Designing a nanobody against a DUF4625 protein

The target is a DUF4625 domain-containing protein from Bacteroidota, or possibly one domain of it.

Target sequence: MKKLLLFIFVLGAVNMACTDRDDDPTAVNIRIKNSSTIQFDEVVVGDEEHLYEDLAQDSFSEYKEYEMAYRYAYIRITSGEESFVLQPIDFVGEEELPFGLYTYDLNLTEEGEVTLEFVID

The binder is a 126-residue nanobody, starting as: QVQLQESGGGLVQAGGSLRLSCAASGGTSNLLVMAWFRQAPGKAREFAAGILIRDGGTDYEDSVKGRFTISRDNAKNTMYLQMNSLKPEDTAVYYCAATIFGLSVRISRDESYQYWGKGTQVTVSS

Co-folded model of the target and the binder:
């Protein structure tokens, strides 16, 4: 008479309990992807406190922790004898990123302009 | 509008030194990069050295590395080029250049720069 109802409750509780709380990030974590056709010897994000090194074409850096970050940032790329800079005009209207894992996906146009695609991981 | 004025050019013998200055005025609070370009007679204008305003990072063309030093006095909005061990091939008109926020900049490219000085002549005799 009521074996089916007991089985449904057990499955529902297991699914709800296991997935949401154990994986919550405790910081803003940002890595770089080099989507360009050249080696990035250095990538500075904001200031030298967030320096990424030795990023081959199509590679990712490790994550670094940020106290505060936005979907856009000051970017300086050094590759051999060349340097490329992006400074967005207006951070004032941007909201701080919540805790999580993010990628700044960097590329260069044919003219050598830096592009940044913001990715939620 | 940013306005740039160079000074410090002149005639010098090979092996000598000069210090160029570039005074910036106008809307200077949004400066991103300042640079020196040079143009020898009959040649295209070429990058010599650049400085990033935010972090003080510098970049040099290969033929001037170790001989030229770019610097900036933020209080005076003035960029300098210390030029040592000068060679006859350094003879050129030297131009100060600048660009502002909101652009993506390839530092060695003259197309990246919105504002230009009128130039100062440097002549290195053998």
């Amino acid at each position: 008479m009521k074996k089916l109802l007991l089985f449904i409750f057990v499955l529902g509780a297991v699914n709800m309990a296991c997935t949401d709380r154990d994986d919550d990030p405790t910081a803003v974590n940002i890595r770089i992807k080099n989507s360009s056709t050249i080696q990035f010897d250095e990538v500075v994000v904001g200031d030298e406190e967030h320096l990424y090194e030795d990023l081959a074409q199509d590679s990712f850096s490790e994550y670094k922790e940020y106290e505060m970050a936005y979907r856009y940032a000051y970017i300086r790329i050094t590759s051999g004898e060349e340097s490329f800079v992006l400074q967005p005009i207006d951070f004032v209207g941007e909201e701080e990123l919540p805790f999580g894992l993010y990628t700044y996906d960097l590329n260069l146009t044919e003219e050598g302009e830096v592009t940044l695609e913001f990715v939620i991981d | 509008q940013v306005q740039l004025q160079e000074s410090g050019g002149g005639l010098v013998q090979a092996g000598g030194s000069l210090r160029l200055s570039c005074a910036a005025s106008g809307g200077t609070s949004n400066l991103l990069v300042m640079a020196w370009f040079r143009q020898a007679p009959g040649k295209a204008r070429e990058f010599a050295a650049g400085i990033l305003i935010r972090d003080g990072g510098t970049d040099y063309e290969d033929s001037v590395k170790g001989r030229f030093t770019i610097s900036r006095d933020n209080a005076k909005n003035t960029m300098y080029l210390q030029m040592n061990s000068l060679k006859p091939e350094d003879t050129a008109v030297y131009y100060c250049a600048a660009t502002i926020f909101g652009l993506s900049v390839r530092i060695s490219r003259d197309e990246s720069y919105q504002y230009w000085g009128k130039g100062t002549q440097v002549t290195v005799s053998s």

The site centers on the target's E82–L86 strand and the Q87–D90 loop, flanked by Y74, R76, T78 and E111–V114. The binder's CDR3 pairs with that strand, backbone to backbone, while CDR2 faces Y74 and R76. Numbering is sequential along each chain and follows no antibody scheme.

All structures and binding outcomes here are computed, not measured. Each candidate edits the parent, the best design so far, and is compared with it.

What does G102R do to binding? It is predicted to weaken it. The binder's G102 makes a backbone hydrogen bond with the target's Q87, whereas the arginine candidate cannot be placed reliably. A long side chain may not fit here, and glycine stays.

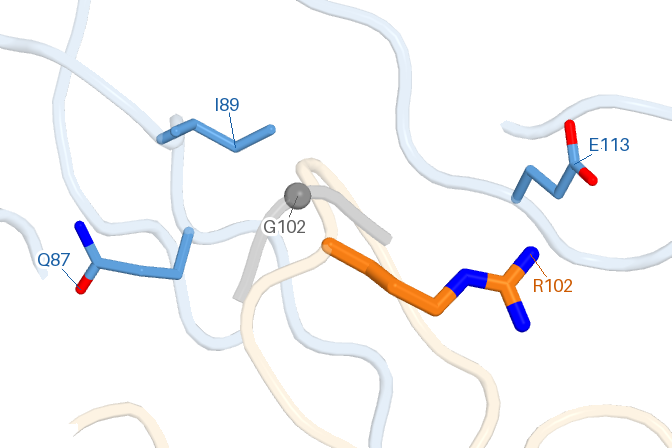
G102R overlaid on the parent's pose near target Q87, I89 and E113, with the old residue gray, the new orange and the target's residues blue. Here and below, any dashes link polar atoms that lie close in one sampled model; the text goes by what most predictions agree on, which may be fewer bonds.

How does V105A affect affinity? It raises it, by prediction, and becomes the parent. Either residue at this CDR3 position bonds through its backbone to the target's V85. Unchanged contacts cannot explain the gain, though a smaller side chain may fit more easily.

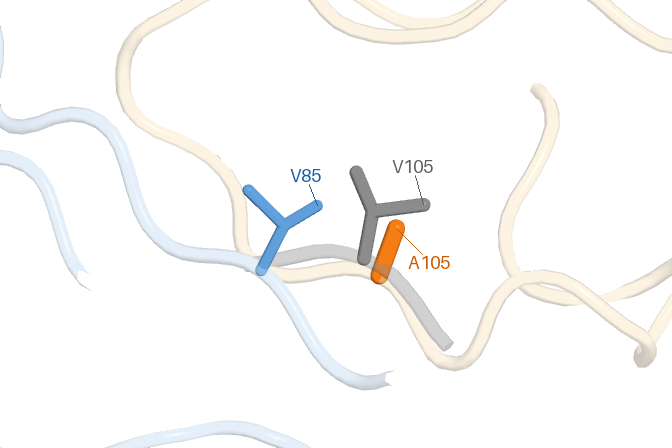
V105A beside target V85.

With L103T, does the binder become less sticky? Yes, it is expected to be far less sticky. CDR3's L103 only grazes the target's V85, L86 and Q87, yet threonine leaves no dependable model of the complex. Such light contact hardly explains the loss; perhaps leucine supports the loop's shape. It is retained.

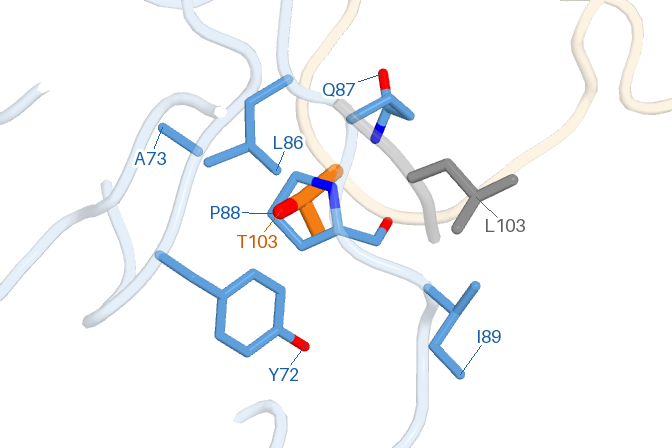
L103T overlaid on the parent's pose near target Y72, A73 and L86–I89.

Would R54K make this binder worse or better? Neither, in the model, so the parent stands. CDR2's R54 hydrogen-bonds to the target's G46 backbone and Q87, and rests against G46 and Y74. Lysine keeps only the Y74 contact, while the binder's L32 and D55 settle against target Y74 and R76, possibly compensating.

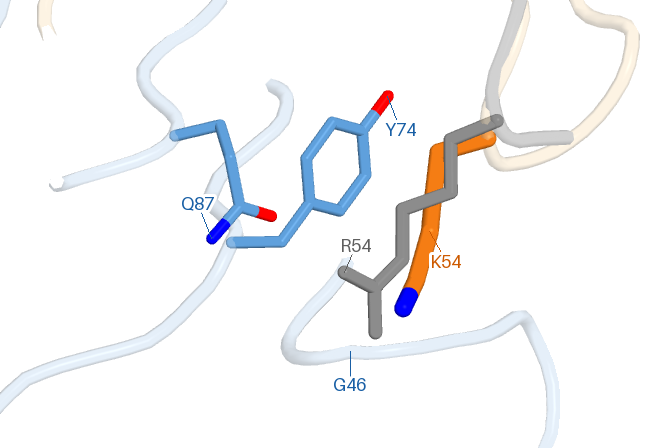
R54K with target G46, Y74 and Q87.

How does S108Q rate as a modification? Neutral, most likely, for predicted binding. CDR3's serine hydrogen-bonds to the target's E82; the longer glutamine lies against E82 and bonds to the E81 and S83 backbone. Elsewhere, the binder's L32 and D55 gain contacts while R54 loses G46. The trade seems even, and serine stays.

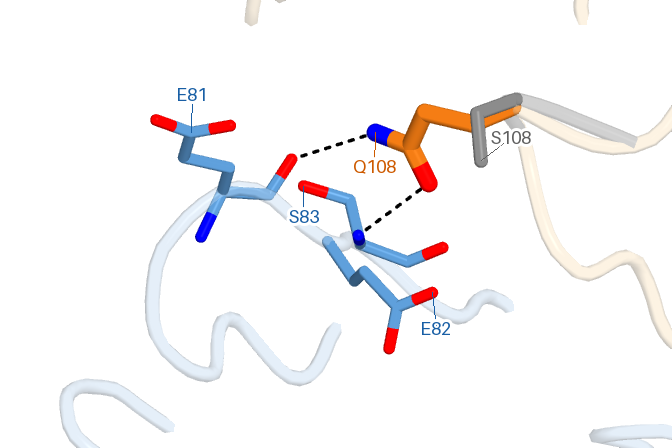
S108Q with target E81, E82 and S83.

What does R54L+S104R do to binding? It greatly weakens predicted binding and is discarded. The pair removes both the arginine that reaches the target's G46 and Q87 and the CDR3 serine that hydrogen-bonds to the target's V85 and V114 backbone. No trustworthy complex emerges, and neither edit can be blamed alone.

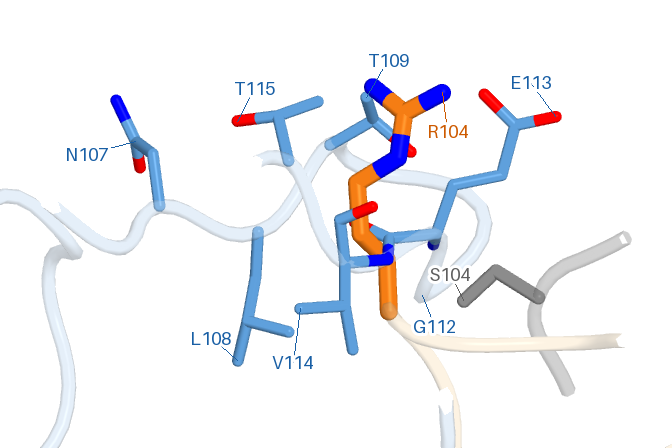
S104R overlaid on the parent's pose near target N107–T109 and G112–T115.

What happens to affinity with G57F? Computed affinity rises sharply, giving a new parent. CDR2's glycine scarcely reaches the target's R76, but phenylalanine lies against R76, T78 and S83. The ring probably covers unused surface, outweighing a lost salt bridge between the binder's framework K65 and target E81.

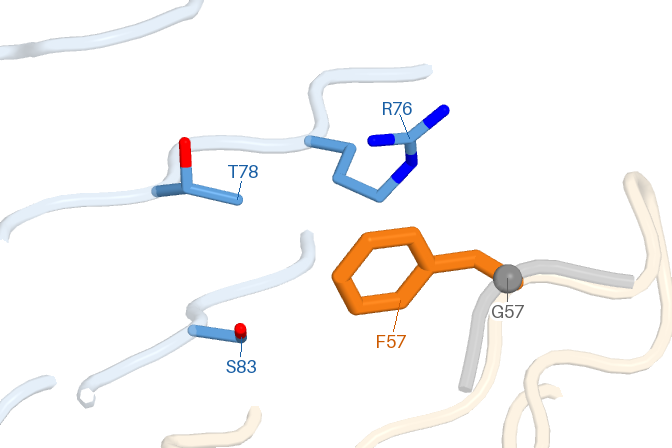
G57F with target R76, T78 and S83.

Does S104M+A105L make the binder less sticky? Yes, much less, by prediction, and it is dropped. Methionine touches the target's V85 but loses serine's hydrogen bonds to V85 and V114. Leucine loses alanine's backbone bond to V85 and merely brushes S83, F84 and G112. Added bulk may pry the strands apart, though each edit's share is unknown.

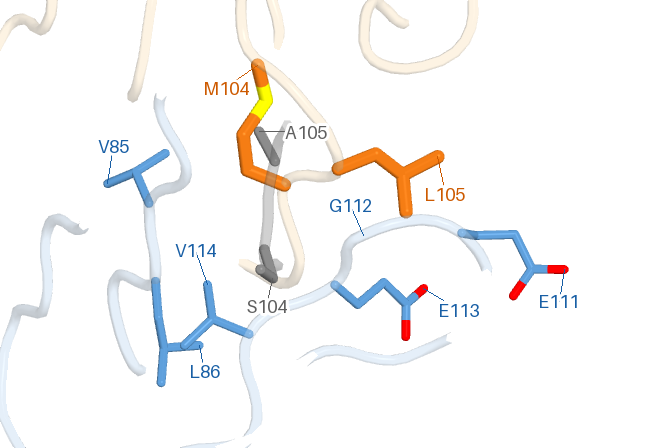
S104M+A105L with target V85, L86 and E111–V114.

Would F101K make the binder worse or better? Better, as modeled, and it becomes the parent. Both side chains at this CDR3 position lean on the target's Q87, while the binder's R54 loses its Q87 bond and S104 some contact with V114. These changes do not explain the gain; a polar residue may simply suit this spot.

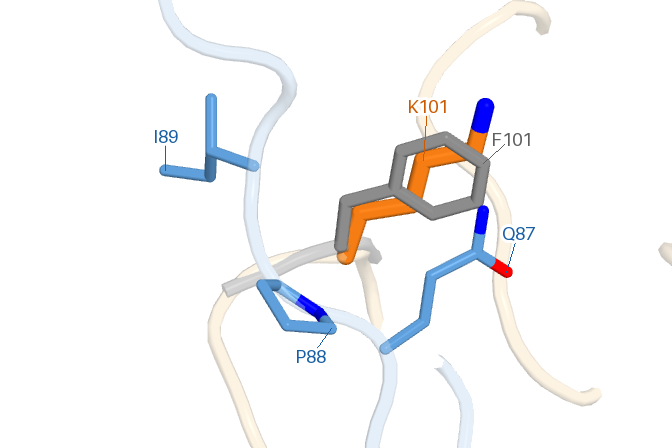
F101K with target Q87, P88 and I89.

How should we rate L32I? Neutral, most likely, in the prediction. CDR1's leucine touches the target's V85, whereas isoleucine touches Q87, and the binder's R106 slips off target G112. Similar hydrophobic side chains appear to serve equally, so leucine stays.

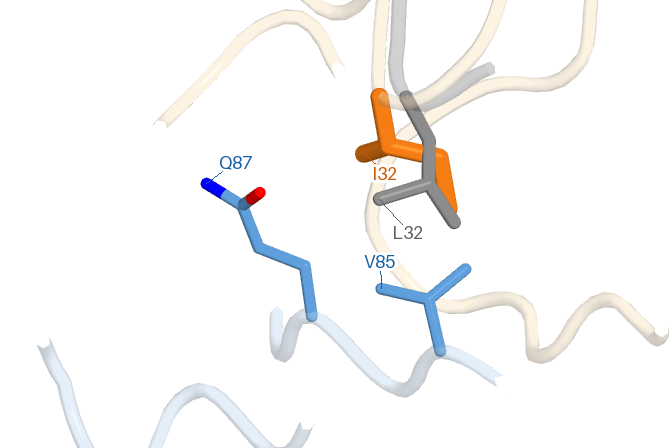
L32I with target V85 and Q87.

What does S104D do to binding? It severely weakens modeled binding and is rejected. Aspartate touches the target's L86 and keeps the hydrogen bond to V114, but loses the one to V85 and puts a negative charge beside E113. The missing bond and the repulsion probably both matter, and the returning salt bridge from binder K65 to target E81 does not make up for them.

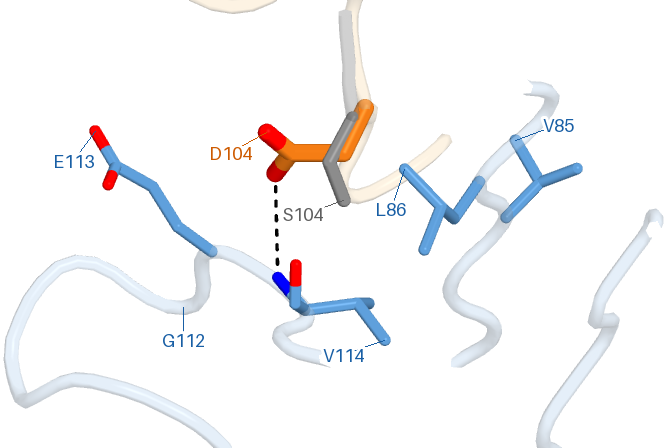
S104D with target V85, L86 and G112–V114.

What does R54K do to affinity in this parent? It leaves computed affinity about unchanged. Lysine again keeps the target's Y74 and gives up G46, this time with no gains elsewhere, suggesting that the G46 bond is dispensable. Arginine remains.

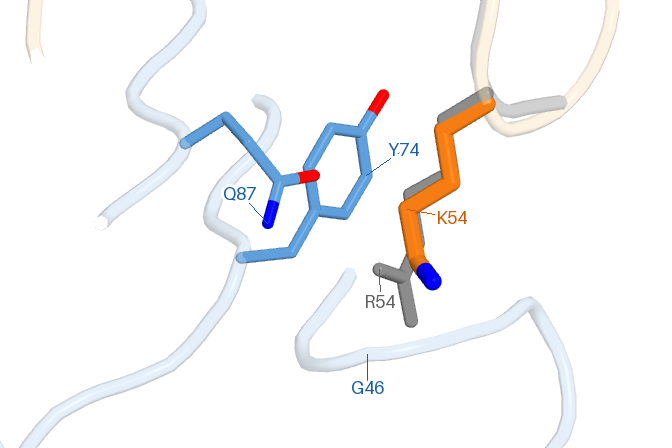
R54K in the current parent, with target G46, Y74 and Q87.

With G102Y, is the binder less sticky? Yes, far less in the prediction, so glycine stays. Tyrosine preserves the backbone bond to the target's Q87 and adds contact with P88 and I89, while the binder's R106 leaves G112. The contacts do not account for so large a loss. Since arginine also fares worse, the loop may need glycine's smallness or flexibility.

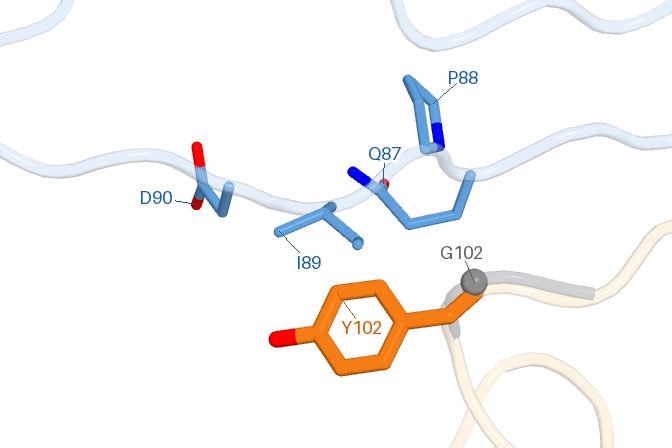
G102Y with target Q87, P88, I89 and D90.

Would K101S make the binder worse or better? Neither, by prediction, and lysine is kept. Serine still touches the target's Q87, and the binder's L32 and R54 regain contact with it. The earlier gain at this position therefore seems to owe more to replacing phenylalanine than to adding positive charge.

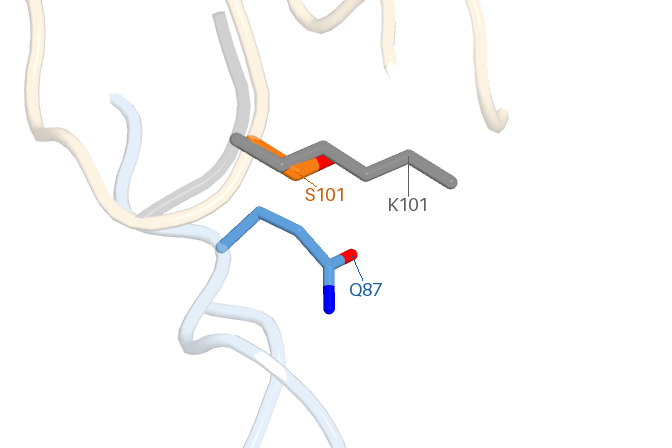
K101S beside target Q87.

How does L52V rate? Beneficial, most likely, for predicted binding, and it becomes the parent. In CDR2, leucine touches the target's R76 and V85, while valine touches Y74 and V85. The binder's R54 recovers its Q87 bond, though R106 leaves G112. The shorter side chain may let CDR2 sit more comfortably.

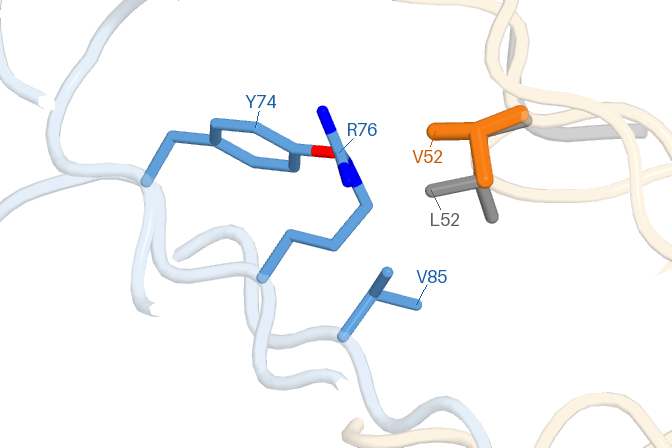
L52V with target Y74, R76 and V85.

What does R54P do to binding? It is expected to weaken it, so arginine stays. Proline keeps the target's Y74 but loses G46 and Q87. Lysine has the same reduced contacts without penalty, so the likelier cause is proline's rigid backbone or its lack of positive charge.

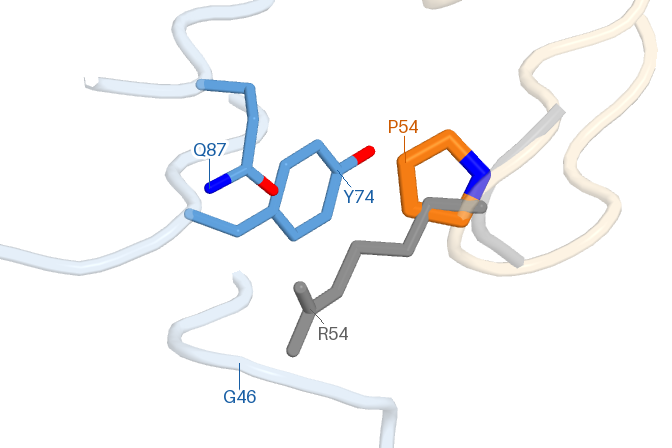
R54P with target G46, Y74 and Q87.

And what does L32Y+R106K do to affinity? It raises predicted affinity and is carried forward. Tyrosine keeps leucine's contacts with the target's V85 and Q87, adds L86, and hydrogen-bonds to the V85 backbone. Lysine stays against E82 and F84 and reaches G112, but forfeits arginine's salt bridge to E82. Elsewhere, the binder's K101 gains a salt bridge to target D90, while V52 leaves V85 and R54 now touches Q87 without bonding. Neither edit can be credited alone.

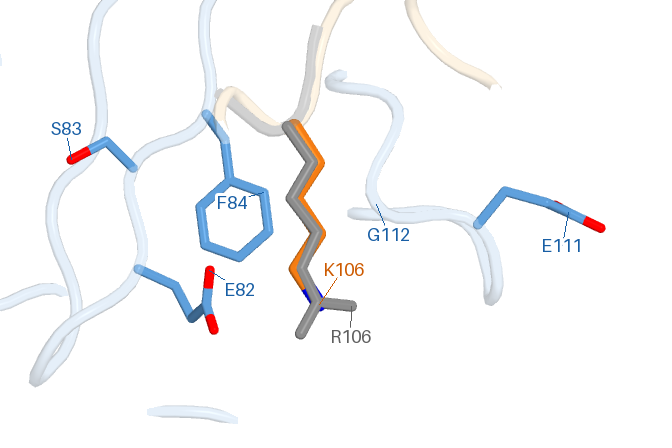
R106K with target E82, S83, F84, E111 and G112.

This candidate is the best overall, combining L32Y+L52V+G57F+F101K+V105A+R106K. It has a confidently modeled interface and is predicted to bind far better than the start.

Final sequence: QVQLQESGGGLVQAGGSLRLSCAASGGTSNLYVMAWFRQAPGKAREFAAGIVIRDGFTDYEDSVKGRFTISRDNAKNTMYLQMNSLKPEDTAVYYCAATIKGLSAKISRDESYQYWGKGTQVTVSS

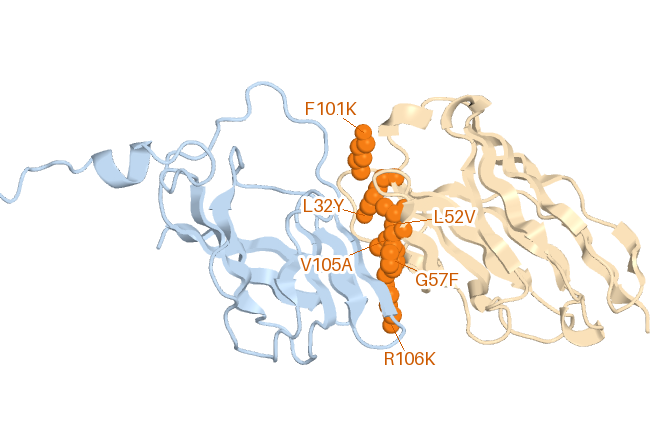
The final complex, with the target pale blue, the binder pale orange and the side chains that differ from the start as orange spheres.

What, then, does this target want? The predictions favor a CDR3 whose positions 102, 105 and 107 pair through the backbone with the target's Q87, V85 and S83. They favor glycine at 102, leucine at 103, alanine at 105, and serine at 104 to bond with the target's V85 and V114. Lysine or serine suits 101, and serine or glutamine suits 108.

In CDR2, they favor an aromatic ring at 57 over the target's R76, T78 and S83, valine at 52, and arginine or lysine at 54. The binder's D55, never varied, forms a salt bridge with target R76. Tyrosine at 32 and lysine at 106 are supported only as a pair.

The predictions argue against large side chains at 102, threonine at 103, proline at 54 and a negative charge at 104, beside the target's E113. Bulk at 104 and 105 is also suspect, although it appears only in combined edits.